# Editing a minibinder against an Acinetobacter DUF551 protein

The target is a DUF551 domain-containing protein from Acinetobacter, and the binder is a three-helix miniprotein of 63 residues. Every structure and binding effect described here comes from computation, with no experiment behind it.

Target sequence: MTLNERESFLGFLRTKGVIKVGWNSLGVLTNLVREAGCTLSYNDIELMQEVWLAAKEPQNNWILAAEHLPETEPNSDGIACAVIDEYGNISRARYMHDVYEGGEAKYWSEFTFSKNGFENEHYEINEKIIFWLPLPDSSLTGAKL

Starting design: SPLSALFAEYPEAAPVFAFFKKLLPKVLKKEASPDTTEEDRRKRIRQLTTNFIEVVSYALSQN

This is the structural model for those sequences.
């Protein structure tokens, strides 16, 4: 962390009743001073620091689903993706584009197909998908799964 | 839920939460003792999640 980044994080910590904390030469938190009633431990502040840094850094190439969705070929097996849902869970999923006589449907399905009688079945994911990335393999670029 | 409200206001908090969830087991293992119950663990997870919401909300509000 830079000096400016440390001061910004200390600004947050002051709102939580931390009067003072420092970093030693190894970057480890030291000399914690708290107001009466503040229960934050070193472990709490260490985890907050990791999360703070992650929030300030640009994230990977995760794509915001609200802005862009995969362009799935109609009636294909879908585009395989890594996804992050509204609960923060990371999983694999497929973005589907089903086209039929009465309309079309675009949705996130579970990665694994279920067999139901004659045809494979695609179960829609119930959770809201917030971020996605295409899976980096030849099946994503080759139009086959 | 408070996480859903955070993600509605700051969608970019979602990958940060995924990172946080990867750290949780390590923190809980570091803090565990023979006396730690499942209720203690659940309470700790709720506390750490509240801390996450507060620090991320503050961090992203400064942009």
């Amino acid at each position: 962390m830079t000096l400016n980044e440390r001061e910004s994080f200390l600004g947050f910590l002051r709102t939580k009743g931390v009067i003072k904390v420092g970093w030693n030469s190894l970057g480890v938190l030291t000399n914690l001073v708290r107001e009466a009633g503040c229960t934050l431990s070193y472990n709490d502040i260490e985890l907050m620091q990791e999360v703070w840094l992650a929030a300030k850094e640009p994230q990977n190439n995760w794509i915001l689903a609200a802005e862009h969705l995969p362009e799935t070929e109609p009636n294909s097996d879908g585009i395989a993706c890594a996804v992050i849902d509204e609960y923060g869970n990371i999983s694999r999923a497929r973005y589907m584009h089903d086209v039929y006589e009465g309309g079309e449907a675009k949705y996130w399905s579970e990665f694994t197909f279920s067999k139901n009688g004659f045809e494979n079945e695609h179960y829609e994911i119930n959770e809201k998908i917030i971020f996605w990335l295409p899976l980096p393999d030849s099946s994503l670029t080759g139009a086959k799964l | 839920s408070p996480l859903s409200a955070l993600f509605a206001e700051y969608p970019e908090a979602a990958p940060v939460f995924a990172f946080f969830k990867k750290l949780l087991p390590k923190v809980l293992k570091k803090e565990a003792s023979p006396d730690t119950t499942e209720e203690d663990r659940r309470k700790r997870i709720r506390q750490l999640t509240t801390n996450f919401i507060e620090v991320v909300s503050y961090a992203l509000s400064q942009n």

Binder helices 2 and 3 do most of the work. Their hydrophobic side chains cover a helical face of the target that includes F12, L47, M48, V51, W52, A54 and A55. Around this patch, binder K30, R44 and E54 form salt bridges with target E46, D44 and K16, respectively.

The early part of helix 2 also meets a region of strands and loops, including target W62, I84, E86 through I90, and F131. Each variant is built on the best design so far, called the parent.

## F7M/F17W

Binder F7 rests against target E86, and binder F17 against target Y87 and G88. Here F7M/F17W keeps predicted binding steady, and the parent stays.

W17 retains the G88 contact and hydrogen bonds to the Y87 backbone. However, M7 only grazes E86, and binder F20 loses target V51. The gains and losses may cancel.

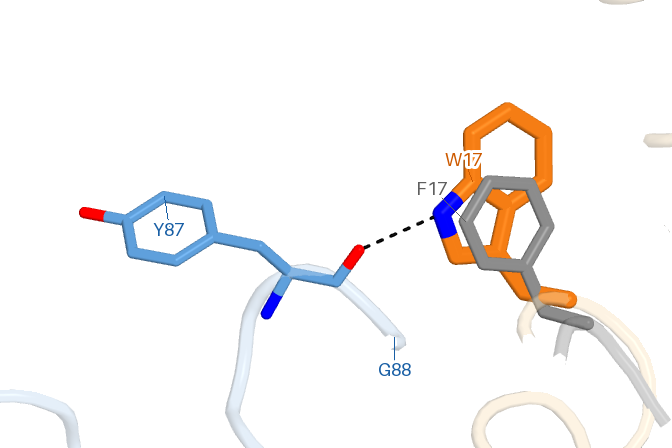
F17W beside target Y87 and G88, with the old side chain in gray, the new one in orange and target residues in blue. Dashes in these pictures mark polar contacts in a single prediction; only those that persist from model to model count as bonds in the text.

## R44E/E54I

Binder R44 pairs with target D44, while binder E54 pairs with target K16 and leans on F12. This variant is predicted to bind far less tightly than the parent.

It has no reliable modelled placement. Both salt bridges become impossible, and E44 would face another negative charge, though the cost of each swap is unknown.

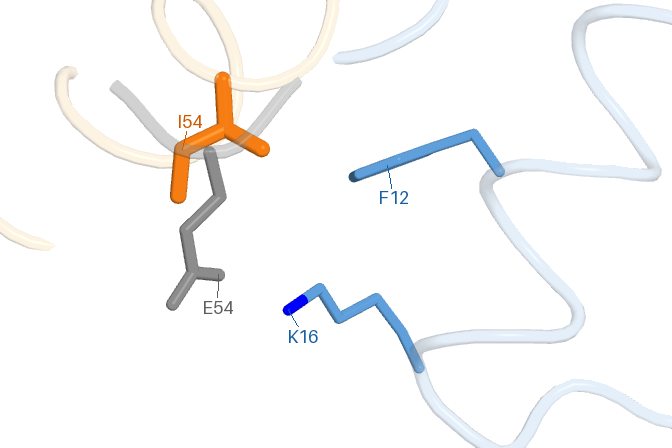
E54I laid onto the parent's pose, with target F12 and K16.

## P15I

Binder P15, early in helix 2, nestles among target Q59, W62, I84 and F131. The takeaway for P15I is that predicted binding deteriorates sharply.

The new contacts are uncertain. Proline's compact ring often sits well against aromatic side chains, and branched isoleucine may not fit the same space.

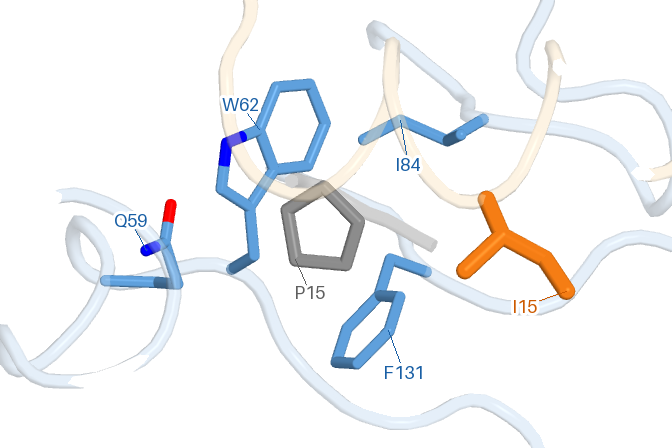
P15I laid onto the parent's pose, among target Q59, W62, I84 and F131.

## F17Y/N63T

Binder F17 lies against target Y87 and G88, while the binder's last residue, N63, brushes target K16. In the model, F17Y/N63T strongly disfavors binding.

Y17 keeps no stable contact, and binder F7 loses its packing against target E86. T63 still brushes K16. Suspicion falls on tyrosine's added hydroxyl, although neither swap is tested alone. Size alone is an unlikely explanation, since tryptophan is tolerated alongside F7M.

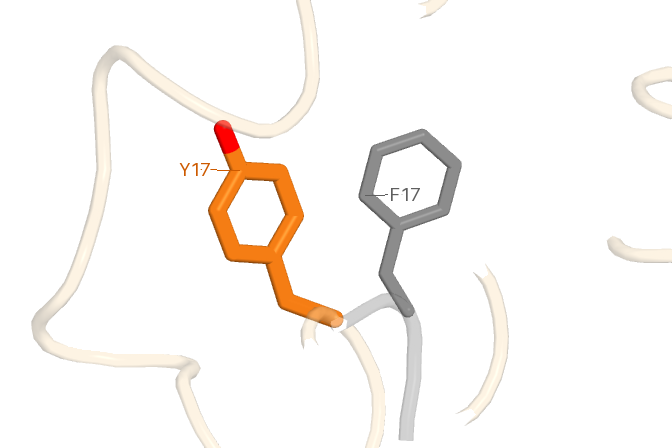
F17Y with the parent laid onto the new pose, and no target residue close enough to draw.

## F17L/A18S

Binder F17 changes again, together with neighboring A18, which touches target I90. The pair seems to hurt predicted binding badly.

No dependable pose emerges. Leucine gives up the flat ring against the target loop, and serine favors helices less than alanine does. Either could contribute.

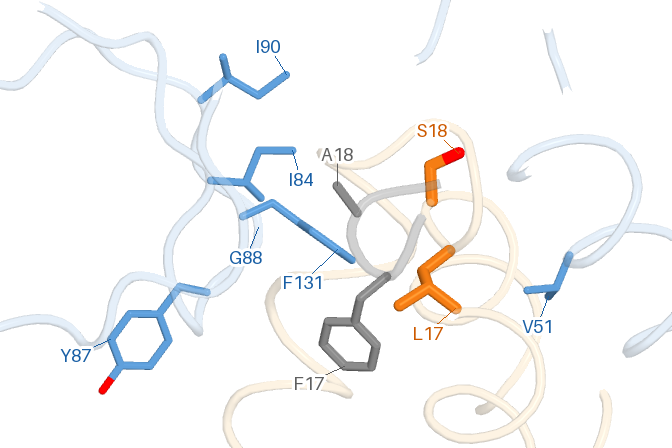
F17L/A18S with target V51, I84, Y87, G88, I90 and F131.

## F19M/E31A

On helix 2, binder F19 covers target E50 and A54, and binder E31 hydrogen bonds to target N43. The computed verdict is a severely impaired binder.

Its position on the target is unresolved. Flexible methionine may replace the ring poorly, and alanine cannot supply the side-chain hydrogen bond.

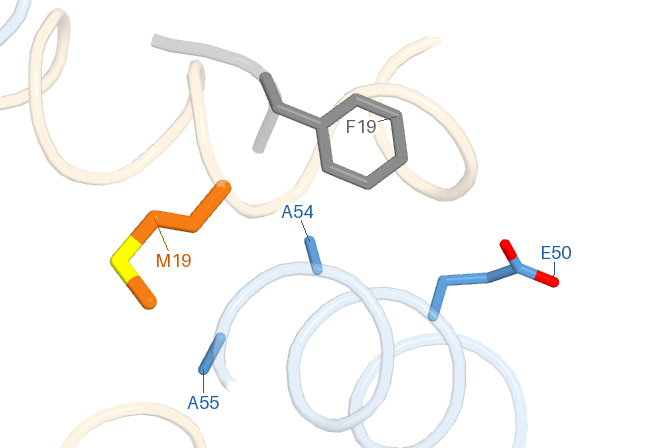
F19M laid onto the parent's pose, near target E50, A54 and A55.

## F52M/A59W

On helix 3, binder F52 touches target V51. Binder A59 sits against target W52, and its backbone hydrogen bonds to K56. Here F52M/A59W greatly lowers predicted binding.

M52 still reaches V51, and W59 contacts target W52, A55 and K56. But the binder shifts, and its F7, P15 and L60 lose their packing against target E86, F131 and A55, respectively. The bulky tryptophan may gain local contact by displacing the rest of the interface.

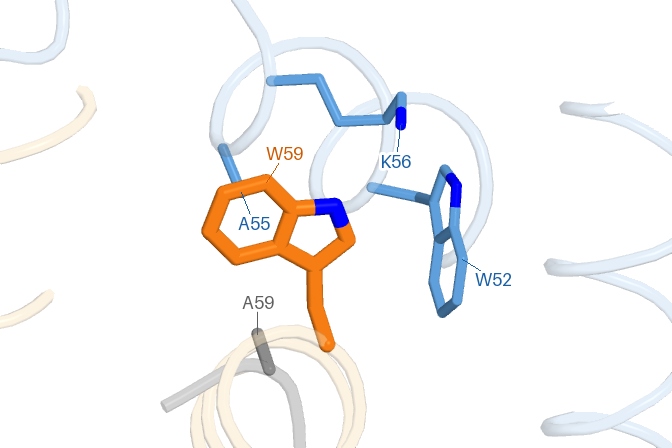
A59W with the parent laid onto the new pose, beside target W52, A55 and K56.

## P11M/K21M

Binder P11 lightly touches target L64, I130 and F131, while binder K21 hydrogen bonds to target N89. The variant is expected to bind much less tightly than the parent.

The model cannot place it with confidence. Losing lysine's polar tip could matter, as could losing a proline that may shape the start of helix 2.

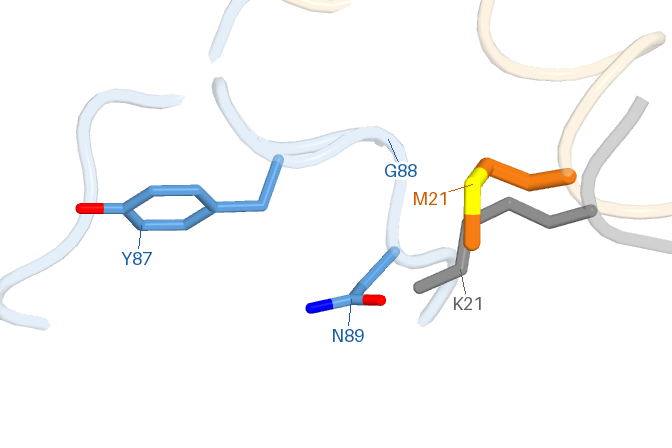
K21M laid onto the parent's pose, near target Y87, G88 and N89.

## A59H/L60A

Near the end of helix 3, binder A59 meets target W52 and K56, and binder L60 meets target A55. With these swaps, modelled binding deteriorates steeply.

There is no trustworthy pose to inspect. Histidine may crowd a space suited to alanine, while shortening L60 removes hydrophobic surface.

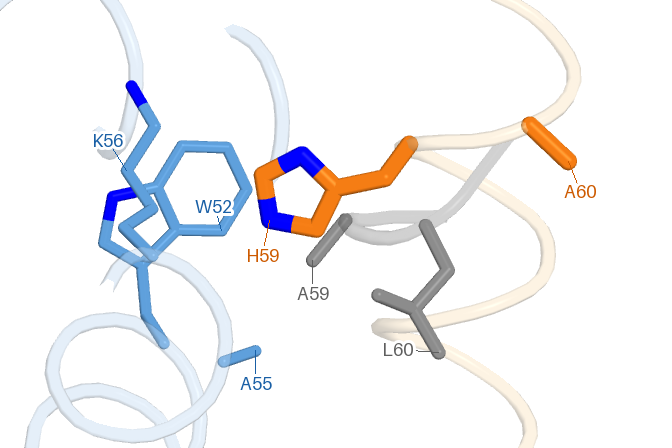
A59H/L60A with target W52, A55 and K56.

## E54T/A59E

Binder E54 contacts target F12 and K16, and binder A59 lies against target W52. Together, these swaps strongly disfavor predicted binding.

The bound arrangement is uncertain. Threonine cannot keep the salt bridge to K16, and glutamate at 59 would bring bulk and charge against an aromatic ring. All three larger residues at 59 fare poorly, but each comes with a second swap.

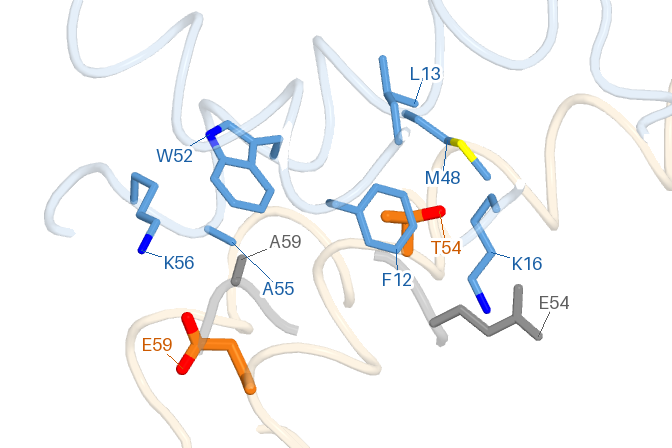
E54T/A59E laid onto the parent's pose, with target residues including F12, K16, W52 and K56.

## L23F/L48F

Binder L23 and L48 converge on target L47 from different helices, and L23 also touches target E50. This pair seems to hurt binding severely in the model.

No convincing placement is found. Two rigid rings may overfill the space around L47 or disturb the binder's own packing.

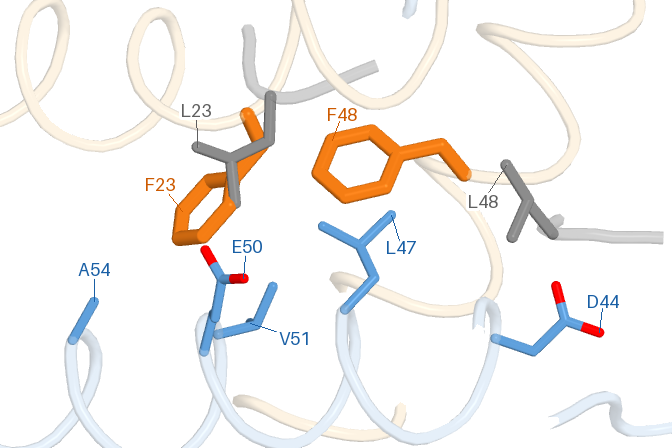
L23F/L48F with target D44, L47, E50, V51 and A54.

## S4R

Binder S4, on helix 1, only just reaches target E86. The predicted verdict is an equivalent binder, so the starting design remains the parent.

R4 forms a salt bridge with E86 and rests on target Y87, while binder F7 gains target I130. These additions bring no clear benefit, perhaps because an exposed salt bridge must compete with water.

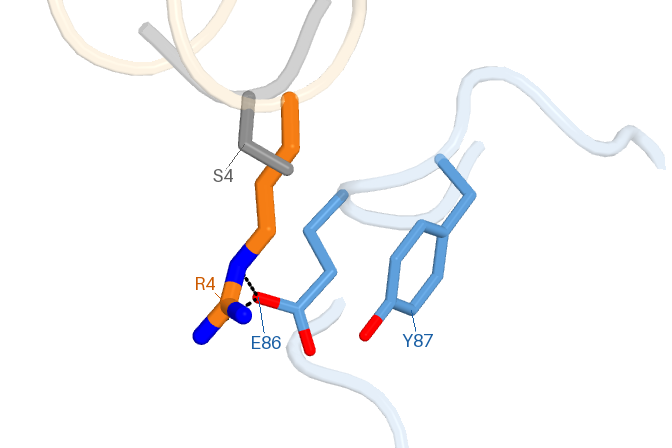
S4R beside target E86 and Y87.

## L60F

Binder L60 rests on target A55. Here L60F leaves predicted binding about where it was, and the swap is not kept.

F60 touches the same alanine, and binder F7 gains target I130. This position near the helix end seems to have room for a ring without rewarding it.

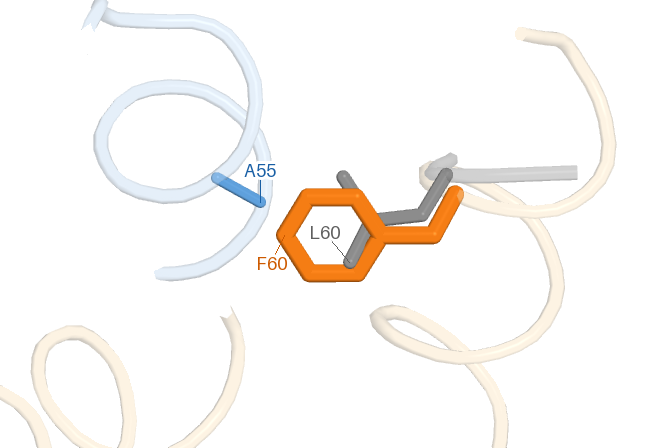
L60F beside target A55.

## E54D

Binder E54 lies against target F12 and K16 and pairs with the lysine's charge. Taken alone, E54D may well bind as tightly as the parent, according to the prediction. The parent is unchanged.

The shorter D54 preserves both contacts and the salt bridge. Compared with the isoleucine and threonine variants, this suggests that charge matters more than length, although both of those carry another swap.

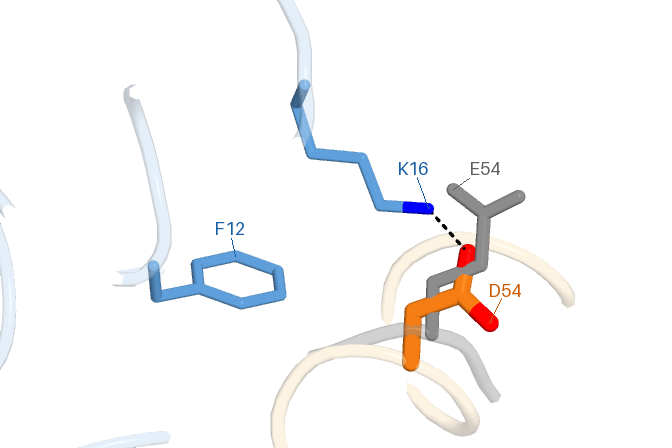
E54D beside target F12 and K16.

## S4R/A18Q

The swap at binder S4, near target E86, returns with a change to binder A18, which touches target I90. Predicted binding improves, and S4R/A18Q becomes the parent.

R4 again engages target E86 and Y87. Q18 lies against target I84 and hydrogen bonds to the G88 backbone. Binder K21 switches its hydrogen bond from target N89 to that same backbone, and binder F7 trades target E86 for I130.

Since S4R alone is neutral, A18Q appears to make the difference, probably by reaching a backbone group that alanine cannot. Whether it needs R4 is untested.

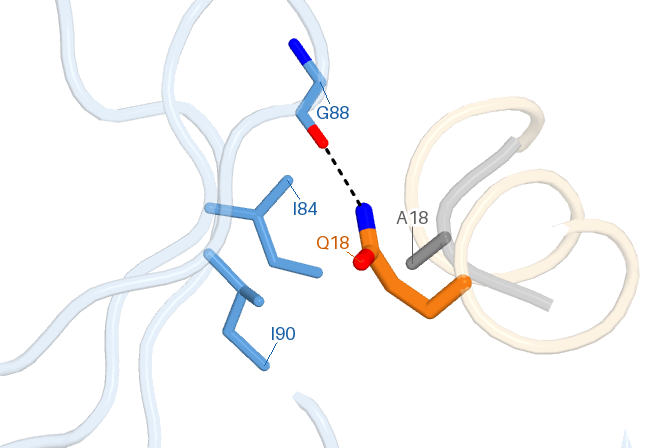
A18Q with target I84, G88 and I90.

## S33T

Binder S33 sits in the loop between helices 2 and 3, with no lasting target contact. S33T favors binding in the model and is carried forward with S4R/A18Q.

T33 makes no lasting contact either, so the contacts do not explain the gain. An effect on loop shape is possible.

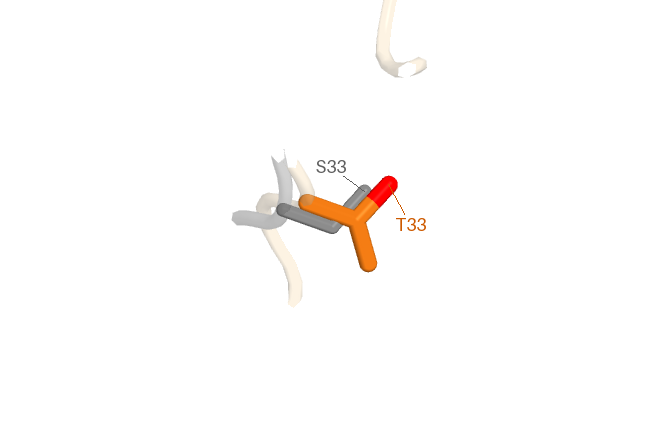
S33T, with no target residue close enough to draw.

## What this target wants from a binder

The best design is S4R/A18Q/S33T. It has a confidently modelled interface and is predicted to bind far better than the start.

Final design: SPLRALFAEYPEAAPVFQFFKKLLPKVLKKEATPDTTEEDRRKRIRQLTTNFIEVVSYALSQN

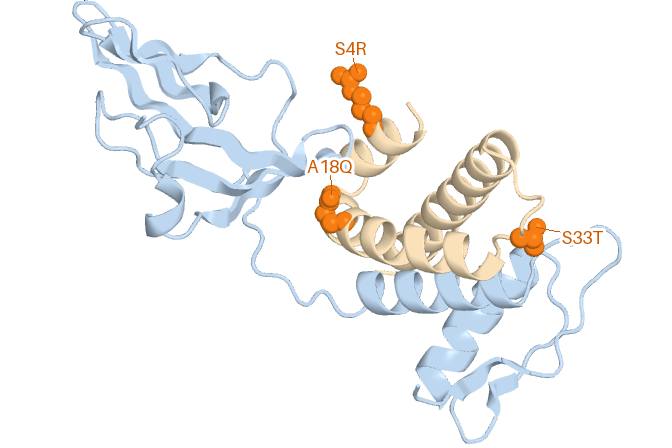
The final complex, with the target in pale blue, the binder in pale orange and the side chains changed by S4R/A18Q/S33T as orange spheres.

The predictions favor keeping the hydrophobic face formed by binder V16, F19, F20, L23, V27, L48, F52, V55 and Y58, along with a small residue at 59 and leucine or phenylalanine at 60. Around it, they favor complementary charges: positive at 30 and 44, and either acid at 54.

Against the target's strands and loops, they favor proline at binder position 15 and phenylalanine, or possibly tryptophan, at 17. Glutamine at 18 and lysine at 21 reach the target's G88 backbone, accompanied by arginine at 4 facing target E86. Threonine is preferred to serine at binder position 33, for unclear reasons.

The clearest single swap to avoid is P15I. With the caution that the evidence comes from paired swaps, the predictions also disfavor enlarging A59, putting rings at both 23 and 48, using tyrosine or leucine at 17, and removing the polar contacts around the hydrophobic patch.